# Reading the interface between a minibinder and a BFN domain protein

The target is a bacterial BFN domain-containing protein, and the sequence used here may represent just one domain of it.

Target sequence: MELIPVKFKKIMQSKSYTCIILGAESKLFAIYTDPIVGRTLQINLMNEPHPRPYTHDLMNFIFEGLDVRVKQVVINDIEDTTYFSRIFLEQQIGERKRILEIDCRPSDSITLALNKNVPVYCTKEVLEKAVPVEE

Its binding site consists mostly of β-strands bearing both charged and hydrophobic side chains. The binding partner is a 76-residue minibinder.

Starting binder sequence: EEITEKEIPIPPHKLKLDSGGIKTTVRAKFVYRGEDIIQVDLLDANGNVFVSVIYLGEPPPNNIKYNLDFFFHHLQ

Computed backbone of the complex, before any changes:
């Protein structure tokens, strides 16, 4: 299966929705999510200081404490207008490697990937089905 | 939970040539919950697990080719 690199372009935040703009090859597409998740994503992207850790900070602390690394994110499916993603976590335990492939909302998986500067991909099928958006 | 074991093909771009020839398959143990795969273990020549892939949340497709590509891609 071919994986196509995805670049984060921008986030558009309103009271009614969040729109995450992504690019792959020459195509732009949008993932819509609820405003609360989008606000958290925007805060992480802007590296805004905050007095108490947010959910994604908690996740990163847990990863650090368990020697877990975020390896990649794959946007692997689209049904109707809903995009699906999987986040890949890796843990080395002695000579054995444990990989967690976890079903995850793209808003959360993309947040974690951008925070760790980890690659984001989509499948060729998703890119073909993605509804393009214009700049 | 049901467990099955099979030899699955290594993607061509991940094949290694050694003095004994090219190993073209890897032993894999599939763990099912109903029809869903919840874990795949890759086994070495001695039968020891060297990679475990654990699937959480909505199950992945039952397309072995997709899982193999992710396994070998991820191991790079």
């Amino acid at each position: 299966m071919e994986l196509i690199p995805v670049k984060f372009k921008k986030i558009m935040q309103s009271k009614s929705y969040t729109c995450i703009i992504l690019g792959a090859e020459s195509k732009l597409f949008a993932i819509y999510t609820d405003p609360i998740v989008g606000r958290t994503l925007q805060i992480n992207l802007m590296n805004e200081p905050h007095p108490r850790p947010y959910t994604h900070d908690l996740m990163n602390f847990i990863f650090e404490g368990l020697d877990v690394r975020v390896k990649q994110v794959v946007i692997n499916d689209i049904e109707d207008t809903t995009y699906f993603s999987r986040i890949f976590l890796e843990q080395q335990i002695g000579e054995r490697k444990r990989i967690l492939e976890i079903d995850c909302r793209p808003s959360d998986s993309i947040t974690l990937a951008l925070n760790k500067n980890v690659p984001v991909y989509c499948t060729k099928e998703v890119l073909e089905k993605a509804v393009p958006v214009e700049e | 939970e049901e467990i099955t074991e099979k030899e699955i093909p290594i993607p061509p771009h991940k094949l290694k040539l050694d003095s004994g020839g090219i190993k073209t398959t890897v032993r894999a143990k599939f763990v099912y919950r109903g029809e869903d795969i919840i874990q795949v273990d890759l086994l070495d020549a001695n039968g020891n697990v060297f990679v475990s892939v654990i699937y959480l949340g909505e199950p992945p497709p039952n397309n072995i080719k997709y899982n193999l590509d992710f396994f070998f891609h991820h191991l790079q």

All structures and outcomes here are computed rather than measured, with effects on binding assessed from models of each complex.

At the start, binder strand 5 pairs with a target strand through backbone hydrogen bonds to target Lys97, Ile99, Glu101 and Asp103. Binder helix 1 rests against target Met1 and Phe88. Each step mutates the current lead, meaning the best binder so far, and is compared with it. The starting design is the first lead.

## Val53Tyr + Gly57Arg

Problem: What follows from Val53Tyr in strand 5 together with Gly57Arg in the next loop?

Solution: The pair is predicted to destabilize the complex severely and is dropped. Binder Val53 lies against target Ile99, while Gly57 grazes target Asp103. The variant cannot be placed reliably, so its contacts are unknown. Crowding by tyrosine or loss of glycine's backbone freedom could be responsible.

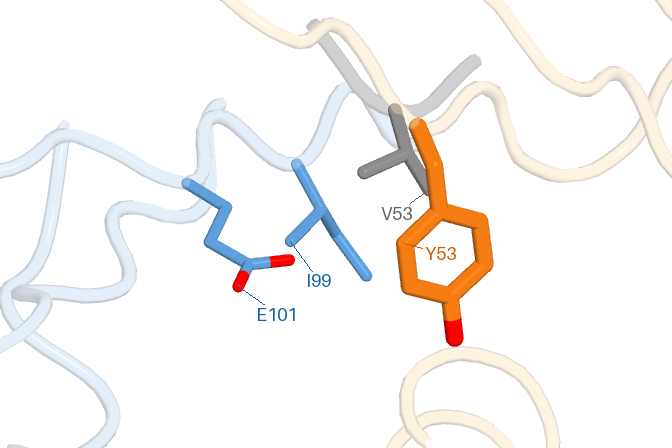
Val53Tyr near target Ile99 and Glu101, with the old side chain gray, the new one orange and target residues blue. Only one of the repeated predictions is pictured each time, with dashes for its possible hydrogen bonds; the discussion ignores those that don't recur across predictions.

## Ser52Trp

Problem: How does Ser52Trp, in strand 5, affect binding?

Solution: Predicted binding is reduced, so serine stays. Binder Ser52 hydrogen-bonds to target Arg96 and pairs its backbone with target Lys97 and Ile99. Tryptophan yields no dependable binding arrangement, perhaps because its rigid ring fits poorly beside the paired strands.

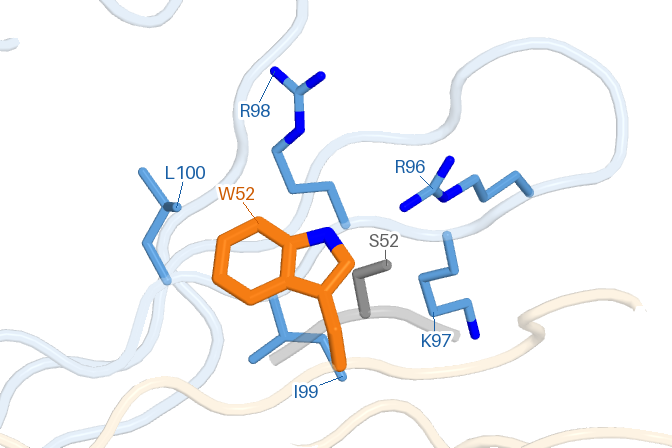
Ser52Trp, superimposed on the earlier design's pose, beside target Arg96 through Leu100.

## Ser52Tyr

Problem: What does Ser52Tyr do at the same position?

Solution: This variant is a far poorer predicted binder and is set aside. The strand pairing seen with serine gives way to an uncertain placement. Tyrosine retains a hydroxyl, but carries it on a bulky ring that probably cannot be accommodated here.

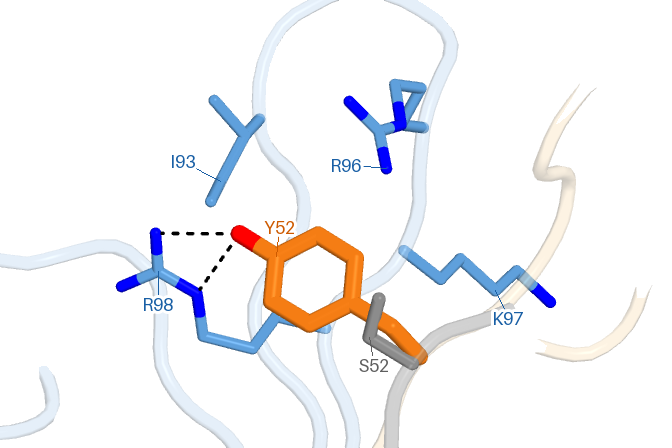
Ser52Tyr with target Ile93, Arg96, Lys97 and Arg98.

## Val51His

Problem: How does strand 5 respond to Val51His?

Solution: The mutation is expected to reduce affinity and is not kept. Binder Val51 only brushes target Lys97 and Ile99, yet with histidine the complex is no longer modelled with confidence. Valine favors β-strands and may help maintain the shape needed for pairing.

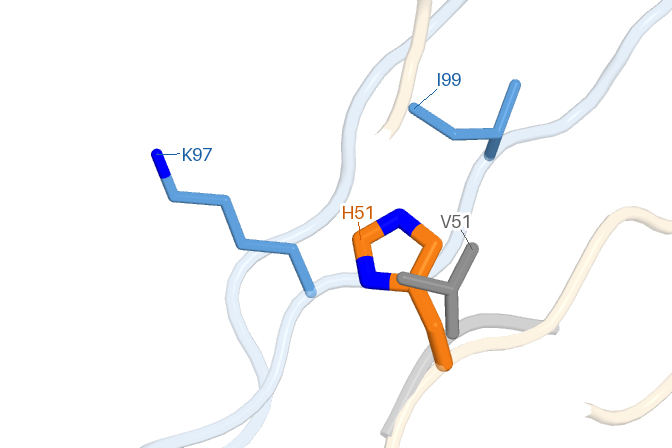
Val51His beside target Lys97 and Ile99.

## Val49Leu + Val53Met

Problem: What happens when the loop mutation Val49Leu accompanies Val53Met in strand 5?

Solution: The result is a poorer predicted binder, and both valines remain. Binder Val49 leans on target Arg96, and Val53 on target Ile99, whereas the variant has no trustworthy placement. Both replacements are hydrophobic, suggesting that shape matters at one or both positions.

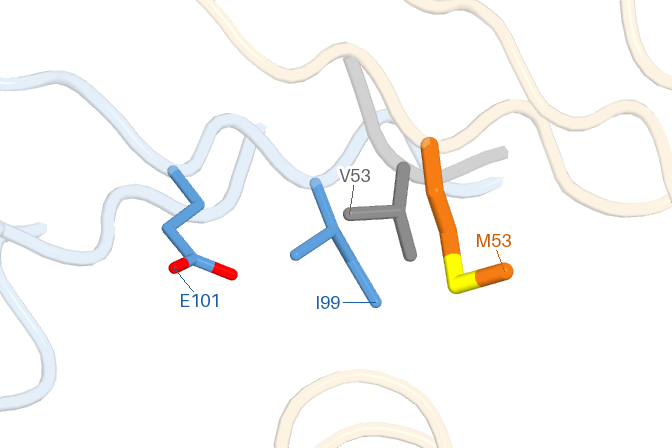
Val53Met with target Ile99 and Glu101.

## Pro59Met + Pro60Glu

Problem: What is the effect of Pro59Met + Pro60Glu in the loop after strand 5?

Solution: Predicted binding is sharply reduced, leaving the current lead in place. Both prolines make only glancing contact with target Arg86, and where their replacements sit is unclear. Proline restricts the backbone, so one or both may hold this loop in a useful shape.

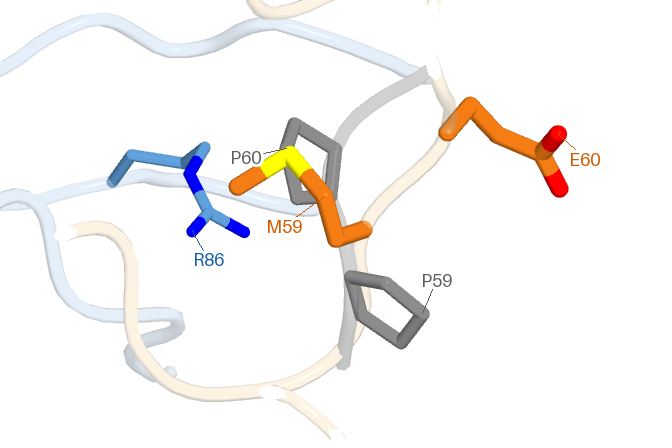
Pro59Met + Pro60Glu near target Arg86.

## Asp69Lys

Problem: Asp69Lys reverses a charge in helix 1. How does the design fare?

Solution: It is a much poorer predicted binder and is discarded. Binder Asp69 lightly touches target Met1, and no reliable complex emerges with lysine. That faint contact does not explain so large an effect.

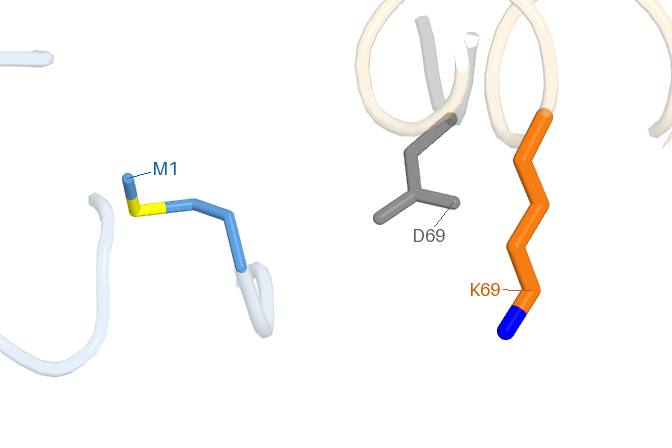
Asp69Lys beside target Met1.

## Val49Tyr + Leu56His

Problem: What comes of Val49Tyr, just before strand 5, combined with Leu56His at its far end?

Solution: Together they are expected to reduce affinity greatly, and neither is kept. Binder Val49 contacts target Arg96, while Leu56 meets target Ile102 and forms backbone bonds with target Glu101 and Asp103. The variant's position is uncertain. Either ring, being more polar than the side chain it replaces, might disturb the strand's fit.

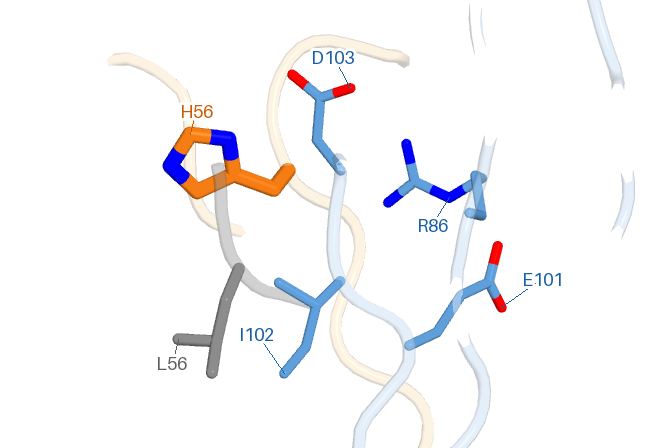
Leu56His, overlaid on the earlier design's pose, with target Arg86, Glu101, Ile102 and Asp103.

## Phe70Leu

Problem: How does Phe70Leu, in helix 1, affect the complex?

Solution: It is predicted to stabilize the complex, and this variant becomes the current lead. Phenylalanine rests against target Phe88. Leucine keeps that contact and adds target Met1 and Leu3, suggesting that the smaller, branched side chain settles better into this hydrophobic patch. Elsewhere, a close approach between the negative charges of binder Glu58 and target Asp103 disappears.

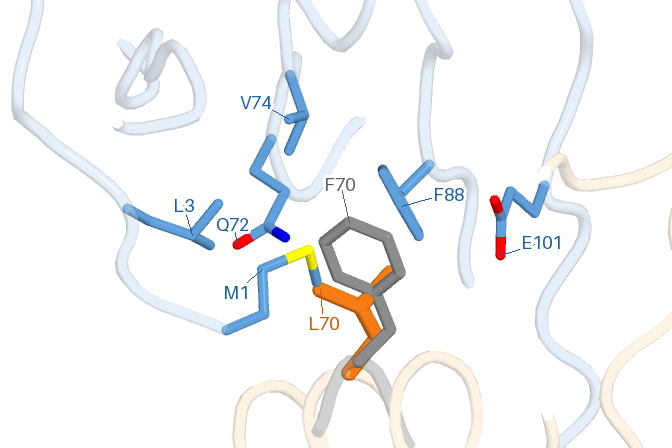
Phe70Leu among target residues including Met1, Leu3 and Phe88.

## Leu56Lys

Problem: What does Leu56Lys do at the end of strand 5?

Solution: Predicted binding is reduced, so leucine is retained. Lysine preserves the backbone bonds to target Glu101 and Asp103 and the contact with target Ile102. The contacts alone therefore offer no explanation, although placing a charge against hydrophobic isoleucine may be costly.

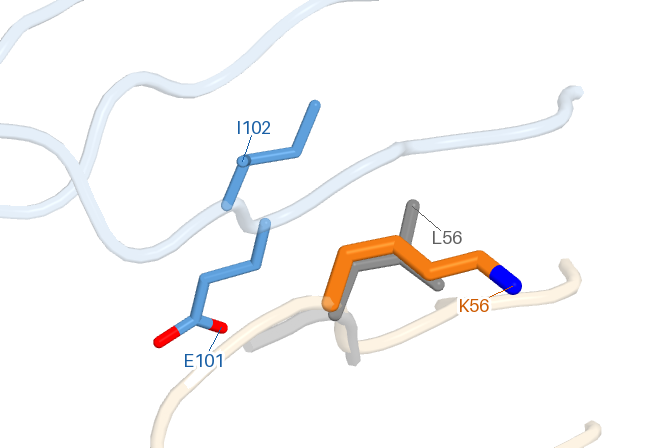
Leu56Lys beside target Glu101 and Ile102.

## Ser52Tyr + Tyr55Glu

Problem: How does the current lead respond to Ser52Tyr + Tyr55Glu, both in strand 5?

Solution: The pair is predicted to destabilize the complex strongly and is dropped. Binder Ser52 takes part in strand pairing and Tyr55 lies against target Glu101, but the variant's contacts cannot be assigned. The new glutamate might repel target Glu101, though Ser52Tyr alone already causes a large predicted loss in the starting design.

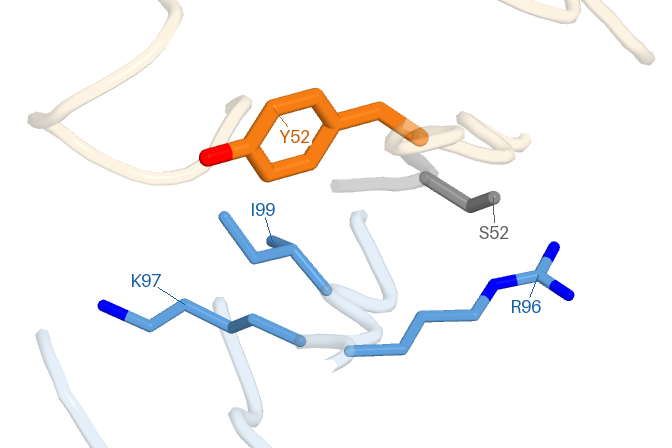
Ser52Tyr, placed on the earlier design's pose, with target Arg96, Lys97 and Ile99.

## Phe50Val

Problem: What follows from Phe50Val at the beginning of strand 5?

Solution: The variant is a better predicted binder and takes over as the current lead. Both residues make the same backbone bond to target Lys97. The gains appear elsewhere: binder Asp18 forms a salt bridge with target Arg69 and contacts target Gln92, while binder Val51 settles against target Lys97. Valine's preference for strands may help seat the binder.

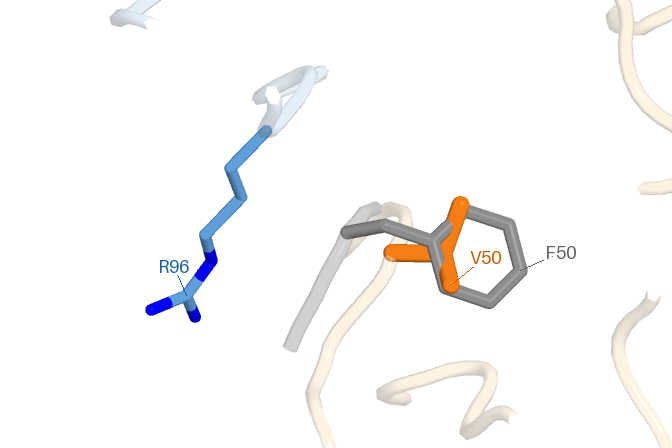
Phe50Val near target Arg96.

## Gly21Lys + Glu58Arg

Problem: What happens with Gly21Lys in strand 3 and Glu58Arg in the loop after strand 5?

Solution: The pair is expected to enhance affinity, and both mutations are carried forward. Binder Gly21 has no lasting target contact, whereas lysine forms a salt bridge with target Glu95. Binder Arg58 retains glutamate's backbone hydrogen bonds to target Arg86 and Asp103, adding salt bridges to target Asp77 and Glu79 and contact with target Phe84. Binder Tyr66 also gains a hydrogen bond to target Asn76. Positive charge plausibly suits these acidic patches, but neither mutation can be credited alone.

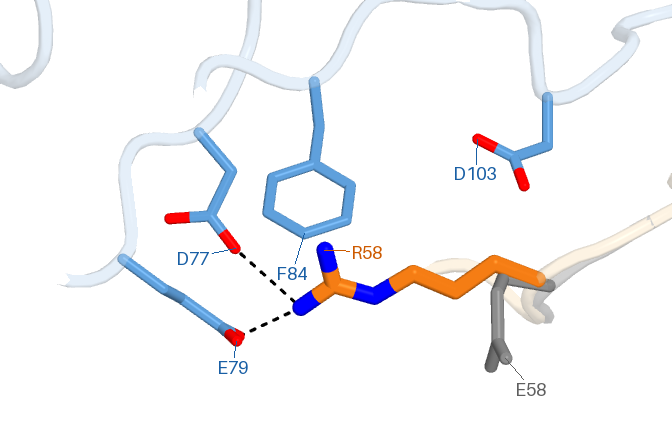
Glu58Arg with target Asp77, Glu79, Phe84 and Asp103.

## His13Glu + Leu17Asp

Problem: How does His13Glu + Leu17Asp, in strand 2, affect binding?

Solution: Predicted binding is greatly reduced, and the current lead stands. Binder position 13 has no steady target contact either way. Binder Leu17 rests on target Glu95, but aspartate loses that contact, and neighboring binder Asp18 loses its links to target Arg69 and Gln92. Added negative charge near target Glu95, or lost leucine packing, may displace this segment.

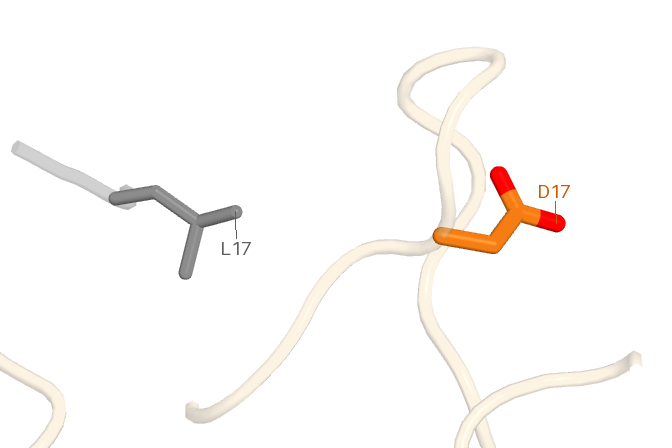
Leu17Asp, with the old binder superimposed on the new pose and no target residue near enough to draw.

## Lys16Arg + Lys23Arg

Problem: What is the effect of Lys16Arg + Lys23Arg, in strands 2 and 3?

Solution: Predicted binding is essentially unchanged, so the lysines stay. Either residue at binder position 16 merely skims target Lys97. At binder position 23, a light touch on target Glu95 becomes a hydrogen bond to its backbone, and binder Leu17 gains contact with target Gln92. Conserving both charges may explain the similar result.

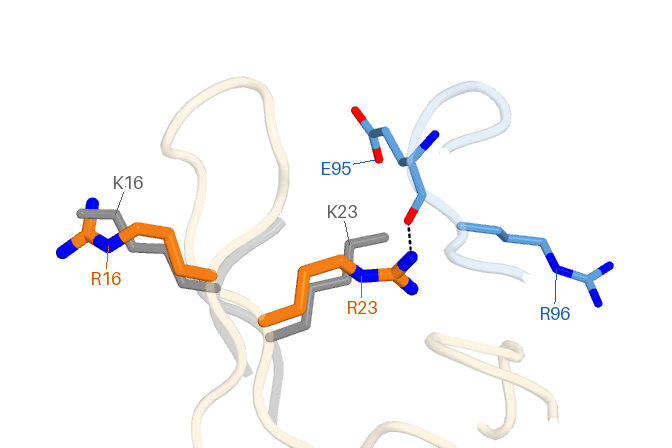
Lys16Arg + Lys23Arg with target Glu95 and Arg96.

## Ser52Gln

Problem: How does Ser52Gln fare in strand 5?

Solution: Expected affinity stays about the same, and the mutation is not adopted. Glutamine preserves the backbone pairing and adds a hydrogen bond to target Arg98. Binder Leu15 and Leu17 gain contacts, while binder Val51 and Phe71 lose some. This position apparently accepts a longer, flexible side chain more readily than an aromatic ring.

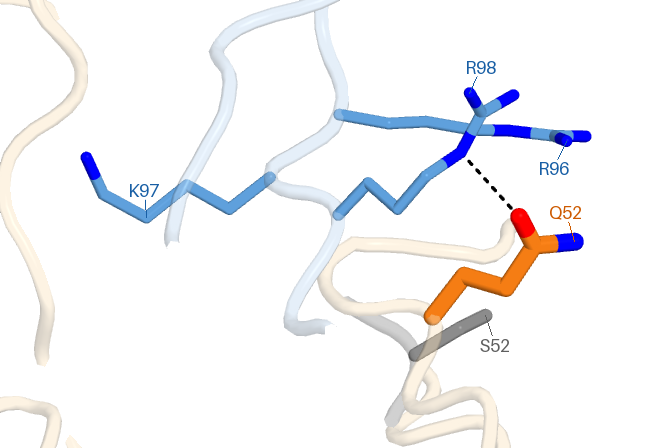
Ser52Gln beside target Arg96, Lys97 and Arg98.

## Lys16Met + Lys21Arg

Problem: What comes of Lys16Met in strand 2 with Lys21Arg in strand 3?

Solution: The variant is a comparable predicted binder and does not replace the current lead. Methionine, like lysine, scarcely reaches target Lys97. Binder Arg21 packs less against target Glu95 but maintains the salt bridge, suggesting that either positive residue serves there.

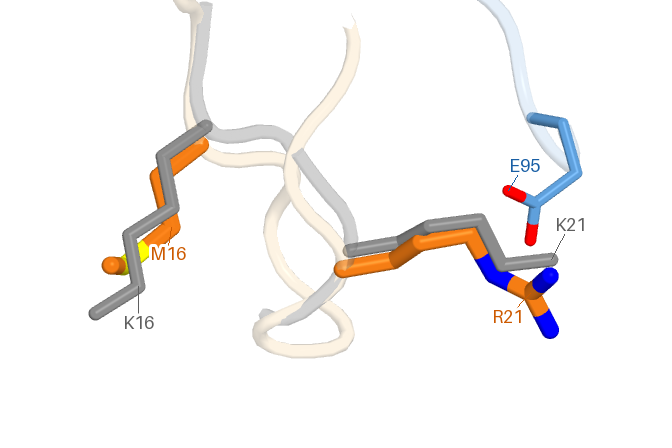
Lys16Met + Lys21Arg with target Glu95.

## Leu15Val + Phe71Ile

Problem: What does Leu15Val in strand 2 do alongside Phe71Ile in helix 1?

Solution: Predicted binding is improved, and both mutations are kept. Binder Val15 contacts target Lys97, where leucine has no steady partner, while Ile71 gives up phenylalanine's contact with target Ile99. Binder Lys16 gains a backbone hydrogen bond to target Lys97, and binder Leu17 meets target Gln92. Against this, binder Asp18 approaches the like-charged target Asp67, and binder Ile54 loses contact with target Arg98. The smaller side chains may let strand 2 sit closer, though their separate contributions are unknown.

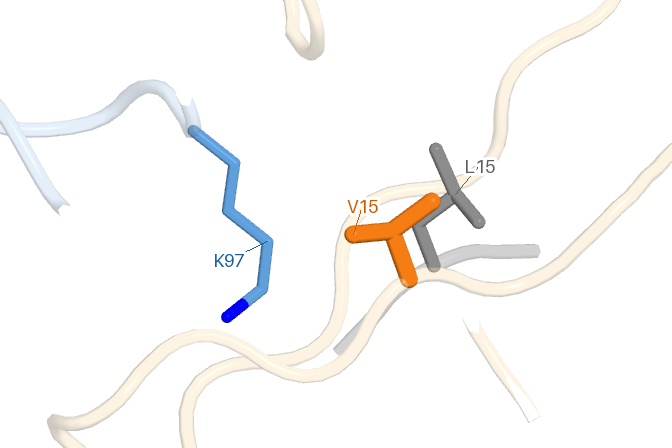
Leu15Val beside target Lys97.

## Leu15Val + Gly21Lys + Phe50Val + Glu58Arg + Phe70Leu + Phe71Ile

The best design overall carries these mutations. It is a far better predicted binder than the start, with a confidently modelled interface.

Final binder sequence: EEITEKEIPIPPHKVKLDSGKIKTTVRAKFVYRGEDIIQVDLLDANGNVVVSVIYLGRPPPNNIKYNLDLIFHHLQ

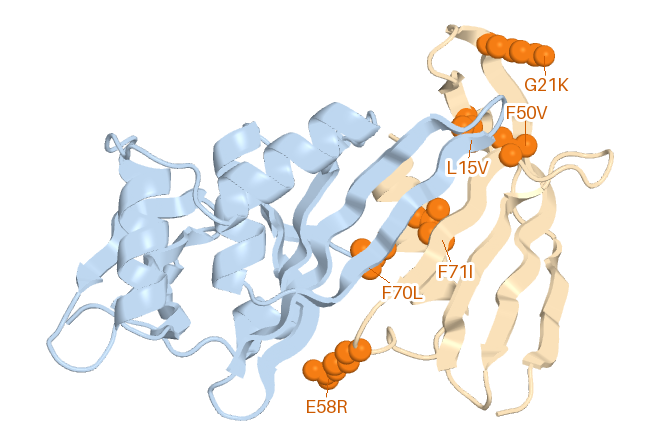
The whole final complex, with the target pale blue, the binder pale orange and side chains that differ from the start as orange spheres.

## What this target wants from a binder

The predictions favor a binder strand whose positions 50, 52, 54 and 56 pair with the backbone of target Lys97 through Asp103. Suitable side chains are valine at 50 and 51, serine or glutamine at 52, and leucine at 56.

Around that strand, they favor leucine at binder position 70 against target Met1, Leu3 and Phe88, with binder Tyr66, His73, His74 and Leu75 extending the helix's contact. Positive residues at binder positions 21 and 58, introduced together, complement target Glu95 and target Asp77 and Glu79, respectively. Binder Leu17 and Asp18 engage target Gln92 and nearby charges, and binder Val15 and Ile71 are favored as a pair.

The predictions disfavor bulky aromatics at binder position 52, histidine at 51, and lysine at 56 or 69. Evidence from combined mutations also argues against enlarging binder Val49 and Val53, replacing Pro59 and Pro60, or making positions 13 and 17 acidic.